Editing a minibinder against S-ribosylhomocysteine lyase

The target is S-ribosylhomocysteine lyase from Prevotellaceae.

Target sequence: MEKIESFKVNHLDLHRGVYVSRFDDYGGHKVTTIDIRVCRPYEDATMPAPAIHTIEHLGATFLRQMSSLDKNIIYFGPMGCQTGFYLVLSGAFTSHEVLPAIKEMFKYIANFEGALPGGTEQECGNCYFHDLRRARKIAHNFFNEILINPGIRNLNYPK

Starting binder sequence: MSDKELDEFLEELFKEIEALTEEAKRKFREQLENDADKEEIRKLARALIVMFEILSAIKARDIEQIKILWEQLQKKIEEYEEYQRRKEEEQ

All structures and changes in binding described here are computed, not measured.

1. The first variant combines Phe52Tyr and Gln72Met. Phe52, on binder helix 2, rests against target Arg22, while Gln72, on helix 3, grazes target Gly80. Applied to this binder, the pair is predicted to be severely detrimental to binding. The variant cannot be placed reliably on the target, so its contacts are unknown. The added hydroxyl may be hard to accommodate, but either edit could be responsible. The starting binder remains the parent sequence.

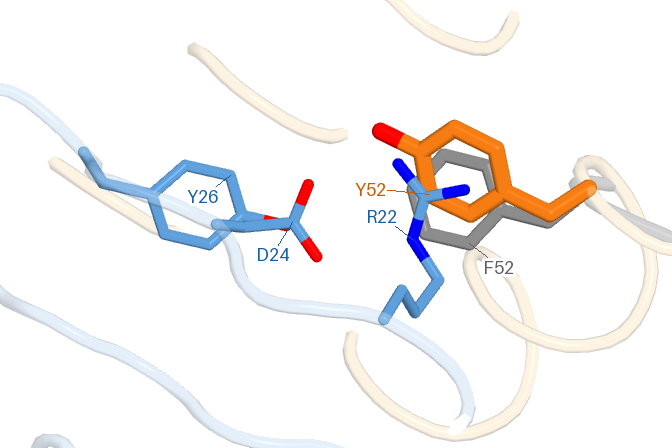
Phe52Tyr laid onto the parent's pose, with the old side chain gray, the new one orange, and target Arg22, Asp24 and Tyr26 blue. Dashes in these pictures mark polar contacts in a single prediction; only those that persist from model to model count as bonds in the text.

2. Lys38Leu replaces a helix 2 residue that has no lasting contact with the target. The variant shows a loss in predicted affinity and is set aside. Leucine makes no steady contact either, and binder Arg42 loses its contact with target Tyr75, which suggests an indirect effect.

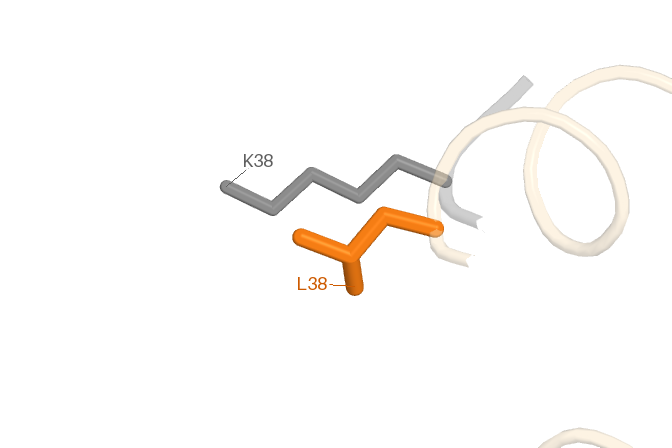
Lys38Leu, with no target residue near enough to be drawn.

3. Leu10Ile and Lys25Thr both alter helix 1. Leu10 brushes target Met1, and Lys25 lies against target Tyr26, near the like charge of target Arg22. Predicted binding is far worse than that of the parent sequence, which is retained. Thr25 still meets Tyr26, but Ile10 has no steady partner, the binder shifts, and its Glu53 loses a hydrogen bond to target Tyr86. Both new residues are beta-branched and may unsettle the helix.

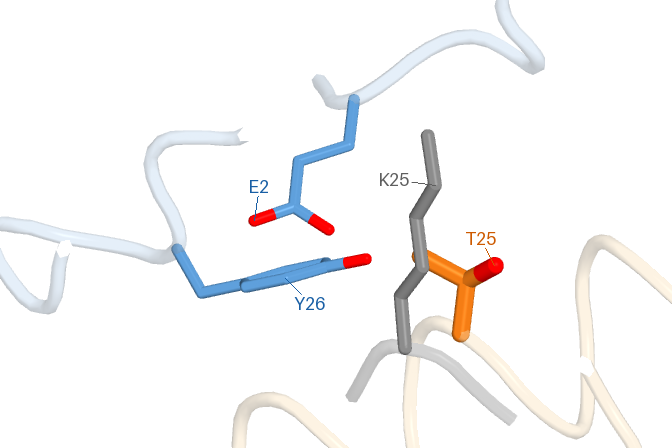
Lys25Thr, shown with target Glu2 and Tyr26.

4. Ala57Phe enlarges a helix 2 residue that makes no consistent target contact. The predicted consequence is strengthened binding, and this variant becomes the parent sequence. The binder shifts, and the new ring settles against target His11 and Cys81. Phenylalanine probably buries loop surface that a methyl group cannot reach.

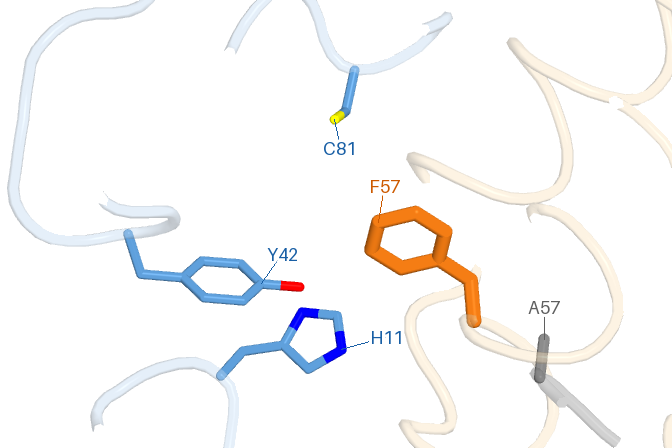
Ala57Phe, shown with target His11, Tyr42 and Cys81.

5. Glu18Lys reverses a charge on helix 1 that has no steady target partner, and Gln72Asp changes the residue that grazes target Gly80. Together they are predicted to be neutral for binding, and neither is kept. Lys18 remains unengaged and Asp72 still only skims Gly80, so both positions seem too peripheral for these charges to matter much.

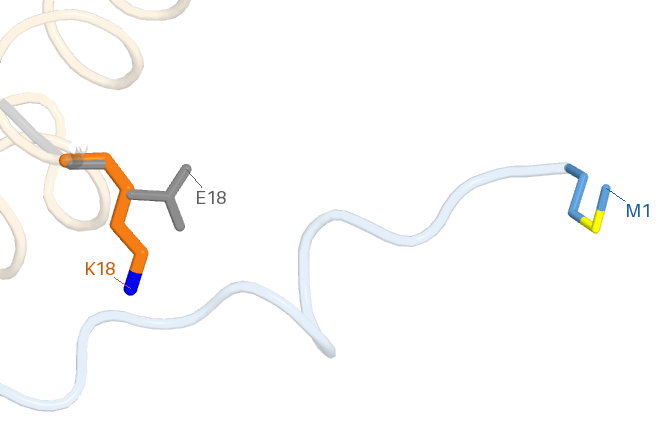
Glu18Lys, shown with target Met1.

6. Arg29Lys alters a helix 1 residue that leans on target Tyr26. The variant shows essentially no change in computed affinity, and the parent sequence stands. Lysine makes the same contact, suggesting that either long, positive side chain can cover the ring.

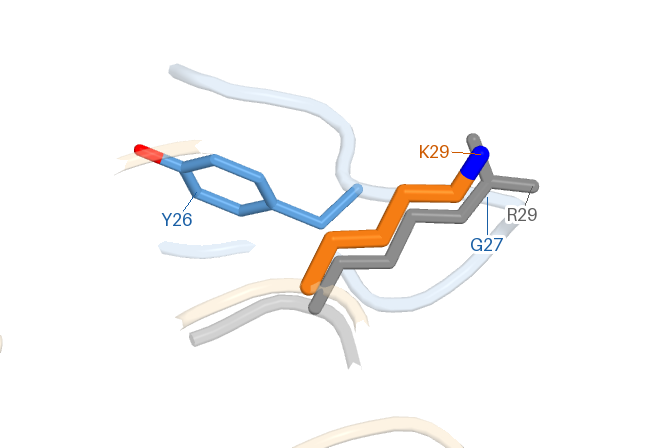
Arg29Lys, shown with target Tyr26 and Gly27.

7. This variant carries Phe14Trp, Arg29Leu and Glu53Ile. Phe14 lightly touches target Met1, and Arg29 meets target Tyr26. Glu53, on helix 2, lies against target Tyr86 and hydrogen-bonds to the backbone of target Gly80. Binding is predicted to be much worse than that of the parent sequence, and the edits are dropped. No dependable bound arrangement emerges. Isoleucine cannot form the glutamate's hydrogen bond, a plausible cause, although the other edits may contribute.

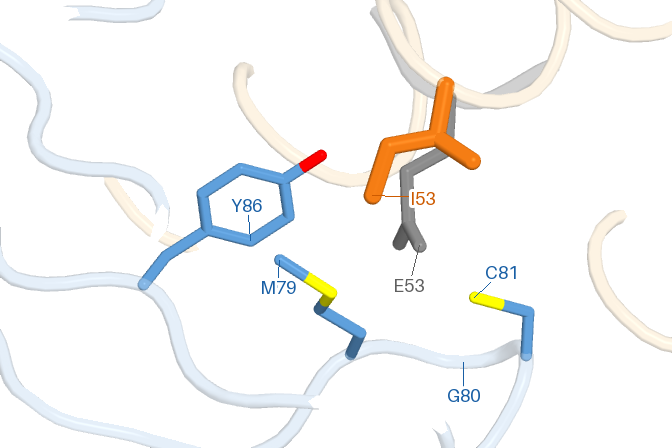
Glu53Ile laid onto the parent's pose, with target Met79, Gly80, Cys81 and Tyr86.

8. Arg42Gly removes a helix 2 side chain that rests on target Tyr75. The expected consequence is preserved binding, and the parent sequence is unchanged. Gly42 only skims target Ile74 and Tyr75, and binder Ile49 also loses Tyr75. Meanwhile, binder Glu53 and Gln65 gain contacts with target Met79 and Cys81, respectively, which may offset the losses.

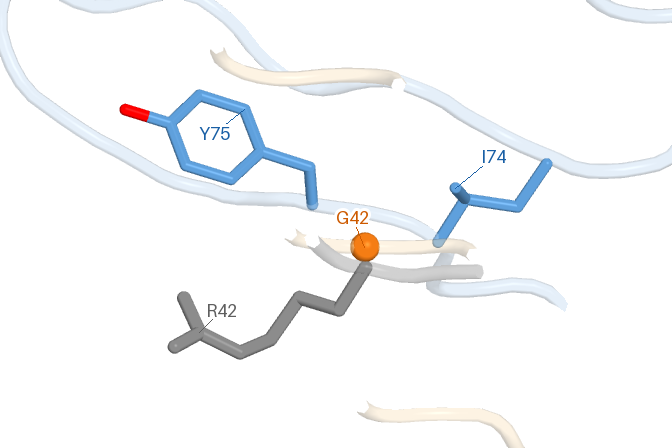
Arg42Gly, shown with target Ile74 and Tyr75.

9. Ser56His is paired with Gln72Met. Ser56, on helix 2, touches target Phe7, while Gln72 grazes target Gly80. The edits are predicted to be neutral for binding and are not carried forward. His56 meets target Val9 and His11, hydrogen-bonding to the latter, and Met72 brushes target Pro78 and Gly80. The new contacts may simply replace the old. Because Met72 is tolerated here, suspicion in variant 1 falls more on Phe52Tyr, though the backgrounds differ.

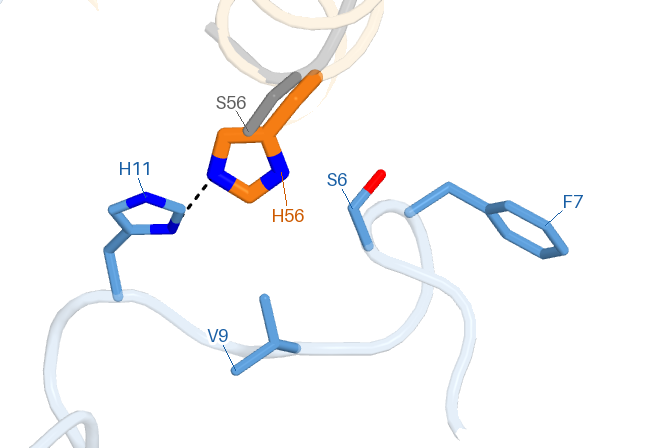
Ser56His, shown with target Ser6, Phe7, Val9 and His11.

10. Glu33Gln and Gln65Met alter two lightly engaged residues: Glu33, on helix 1, brushes target Gly27 and His29, and Gln65, on helix 3, just reaches target Cys81. The variant shows a gain in predicted affinity and becomes the parent sequence. Gln33 stays marginal, whereas Met65 sits firmly against Cys81. Binder Glu53 gains target Met79 and binder Phe57 gains target Tyr42, although binder Ile49 loses target Tyr75. Flexible, nonpolar methionine probably suits the cysteine better than an amide does.

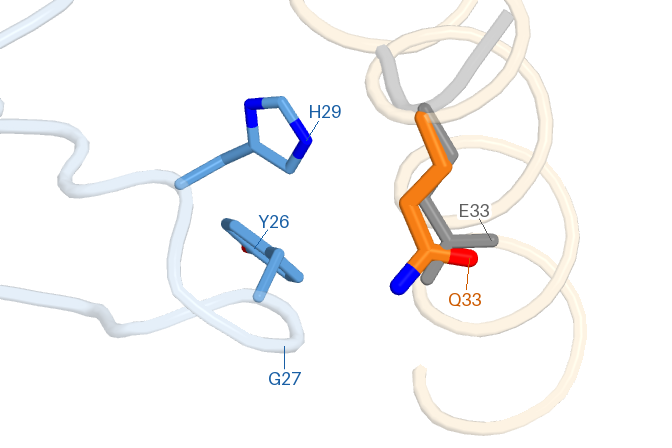
Glu33Gln, shown with target Tyr26, Gly27 and His29.

11. Gln33Glu reverts one of those edits, at a residue that skims target Tyr26, Gly27 and His29. Predicted binding is on par with that of the parent sequence, which keeps Gln33. The glutamate makes only glancing contact with Gly27 and His29. Since the advantage survives this reversion, Gln65Met appears to account for the preceding gain.

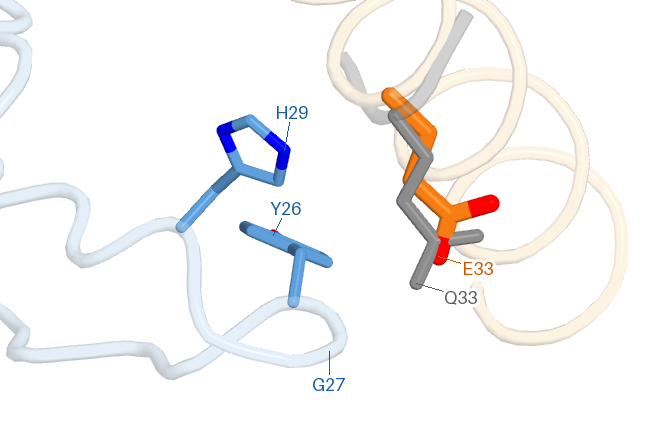
Gln33Glu, shown with target Tyr26, Gly27 and His29.

12. Arg46Lys changes a helix 2 residue lying against target Tyr75. The modelled consequence is preserved binding, and the parent sequence retains arginine. Lysine covers the same ring, so the guanidinium group seems dispensable here.

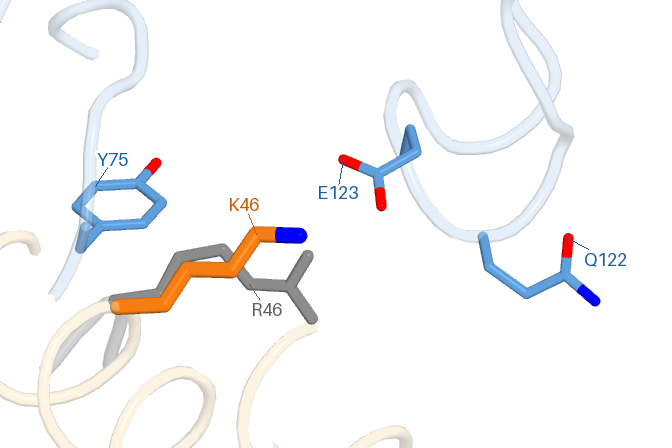
Arg46Lys, shown with target Tyr75, Gln122 and Glu123.

13. Leu10Lys, Gln33Arg and Glu53Arg each add positive charge. Leu10 now has no steady target contact, and Gln33 is marginal. Glu53 touches target Met79 and Tyr86 and hydrogen-bonds to the backbone of target Gly80 and Cys81. The combination is predicted to be highly detrimental to binding and is discarded. Its placement on the target is uncertain. Arginine cannot replace a carboxylate as a hydrogen-bond acceptor, and the parallel with variant 7 implicates position 53, though neither variant isolates it.

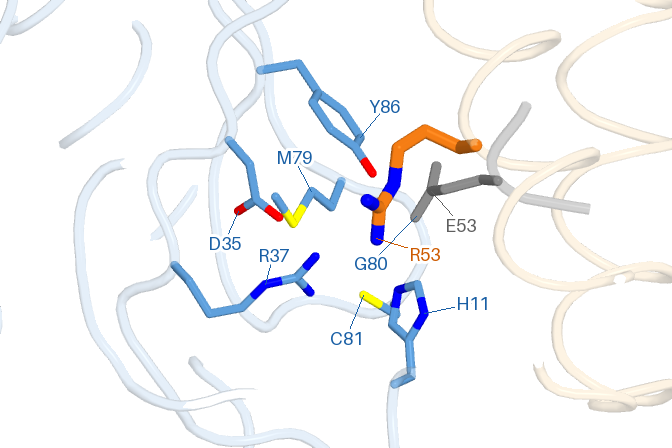
Glu53Arg laid onto the parent's pose, with target residues including Arg37, Met79, Gly80, Cys81 and Tyr86.

14. Arg29Lys, Ile49Val and Ser56Asn are made together. Arg29 leans on target Tyr26, Ile49 on helix 2 contacts target Tyr86 and Val88, and Ser56 now hydrogen-bonds to target His11. The variant shows a gain in computed affinity and becomes the parent sequence. Lys29 keeps Tyr26, Val49 meets target Tyr75 and Tyr86, and Asn56 trades the hydrogen bond for contact with target Leu12. Elsewhere, binder Phe14 reaches target Phe7, and binder Lys25 forms a salt bridge with target Asp24. Arg29Lys alone is neutral in variant 6, so the helix 2 edits may be what improves the fit, but their shares cannot be separated.

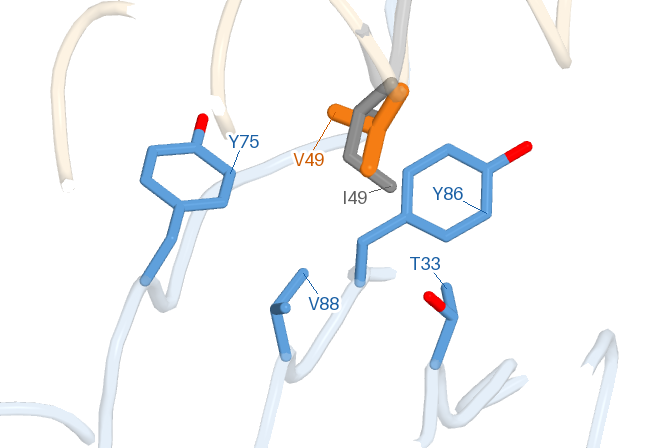
Ile49Val, shown with target Thr33, Tyr75, Tyr86 and Val88.

15. Val49Lys replaces the valine that rests on target Tyr75 and Tyr86. Predicted binding is far worse than that of the parent sequence, and the edit is rejected. Lysine still touches both rings, but the salt bridge from binder Lys25 to target Asp24 disappears, and binder Asn56 and Phe57 both lose target Leu12. Burying a long, charged side chain on this largely nonpolar patch is probably costly and disturbs the surrounding fit.

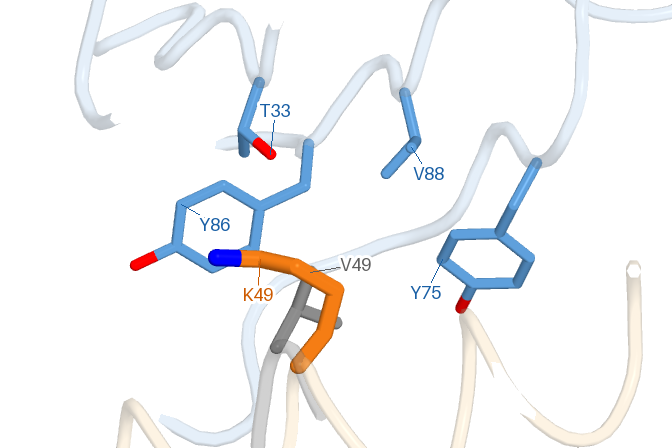
Val49Lys, shown with target Thr33, Tyr75, Tyr86 and Val88.

The best design is variant 14, which carries Arg29Lys, Glu33Gln, Ile49Val, Ser56Asn, Ala57Phe and Gln65Met. It is predicted to bind far better than the starting binder, and its interface is modelled with confidence.

Final binder sequence: MSDKELDEFLEELFKEIEALTEEAKRKFKEQLQNDADKEEIRKLARALVVMFEILNFIKARDIEMIKILWEQLQKKIEEYEEYQRRKEEEQ

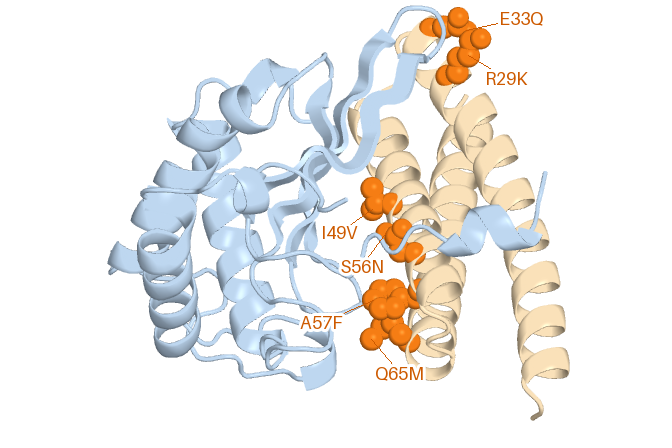
The final complex, with the target pale blue, the binder pale orange, and side chains that differ from the start as orange spheres.

The predictions favor a binder that covers the target's loops with sizeable nonpolar side chains: phenylalanine at position 57 against target Leu12, Tyr42 and Cys81, and methionine at 65 against the same cysteine. They also favor glutamate at 53, hydrogen-bonded to the backbone of target Gly80 and Cys81, and a compact hydrophobic residue at 49 against target Tyr75 and Tyr86. Valine serves there in combination with asparagine at 56.

Around this center, the favored design keeps binder Phe52 against target Arg22 and binder Lys25 paired with target Asp24, while binder Phe28, Lys29 and Leu32 cover target Tyr26. Either lysine or arginine suits positions 29 and 46, and positions 18, 33, 42 and 72 show some tolerance. The clearest thing to avoid is lysine at 49, and leucine at 38 is also disfavored despite lying outside the interface. Combined edits further caution against replacing binder Glu53, shortening Lys25 or adding a hydroxyl to Phe52.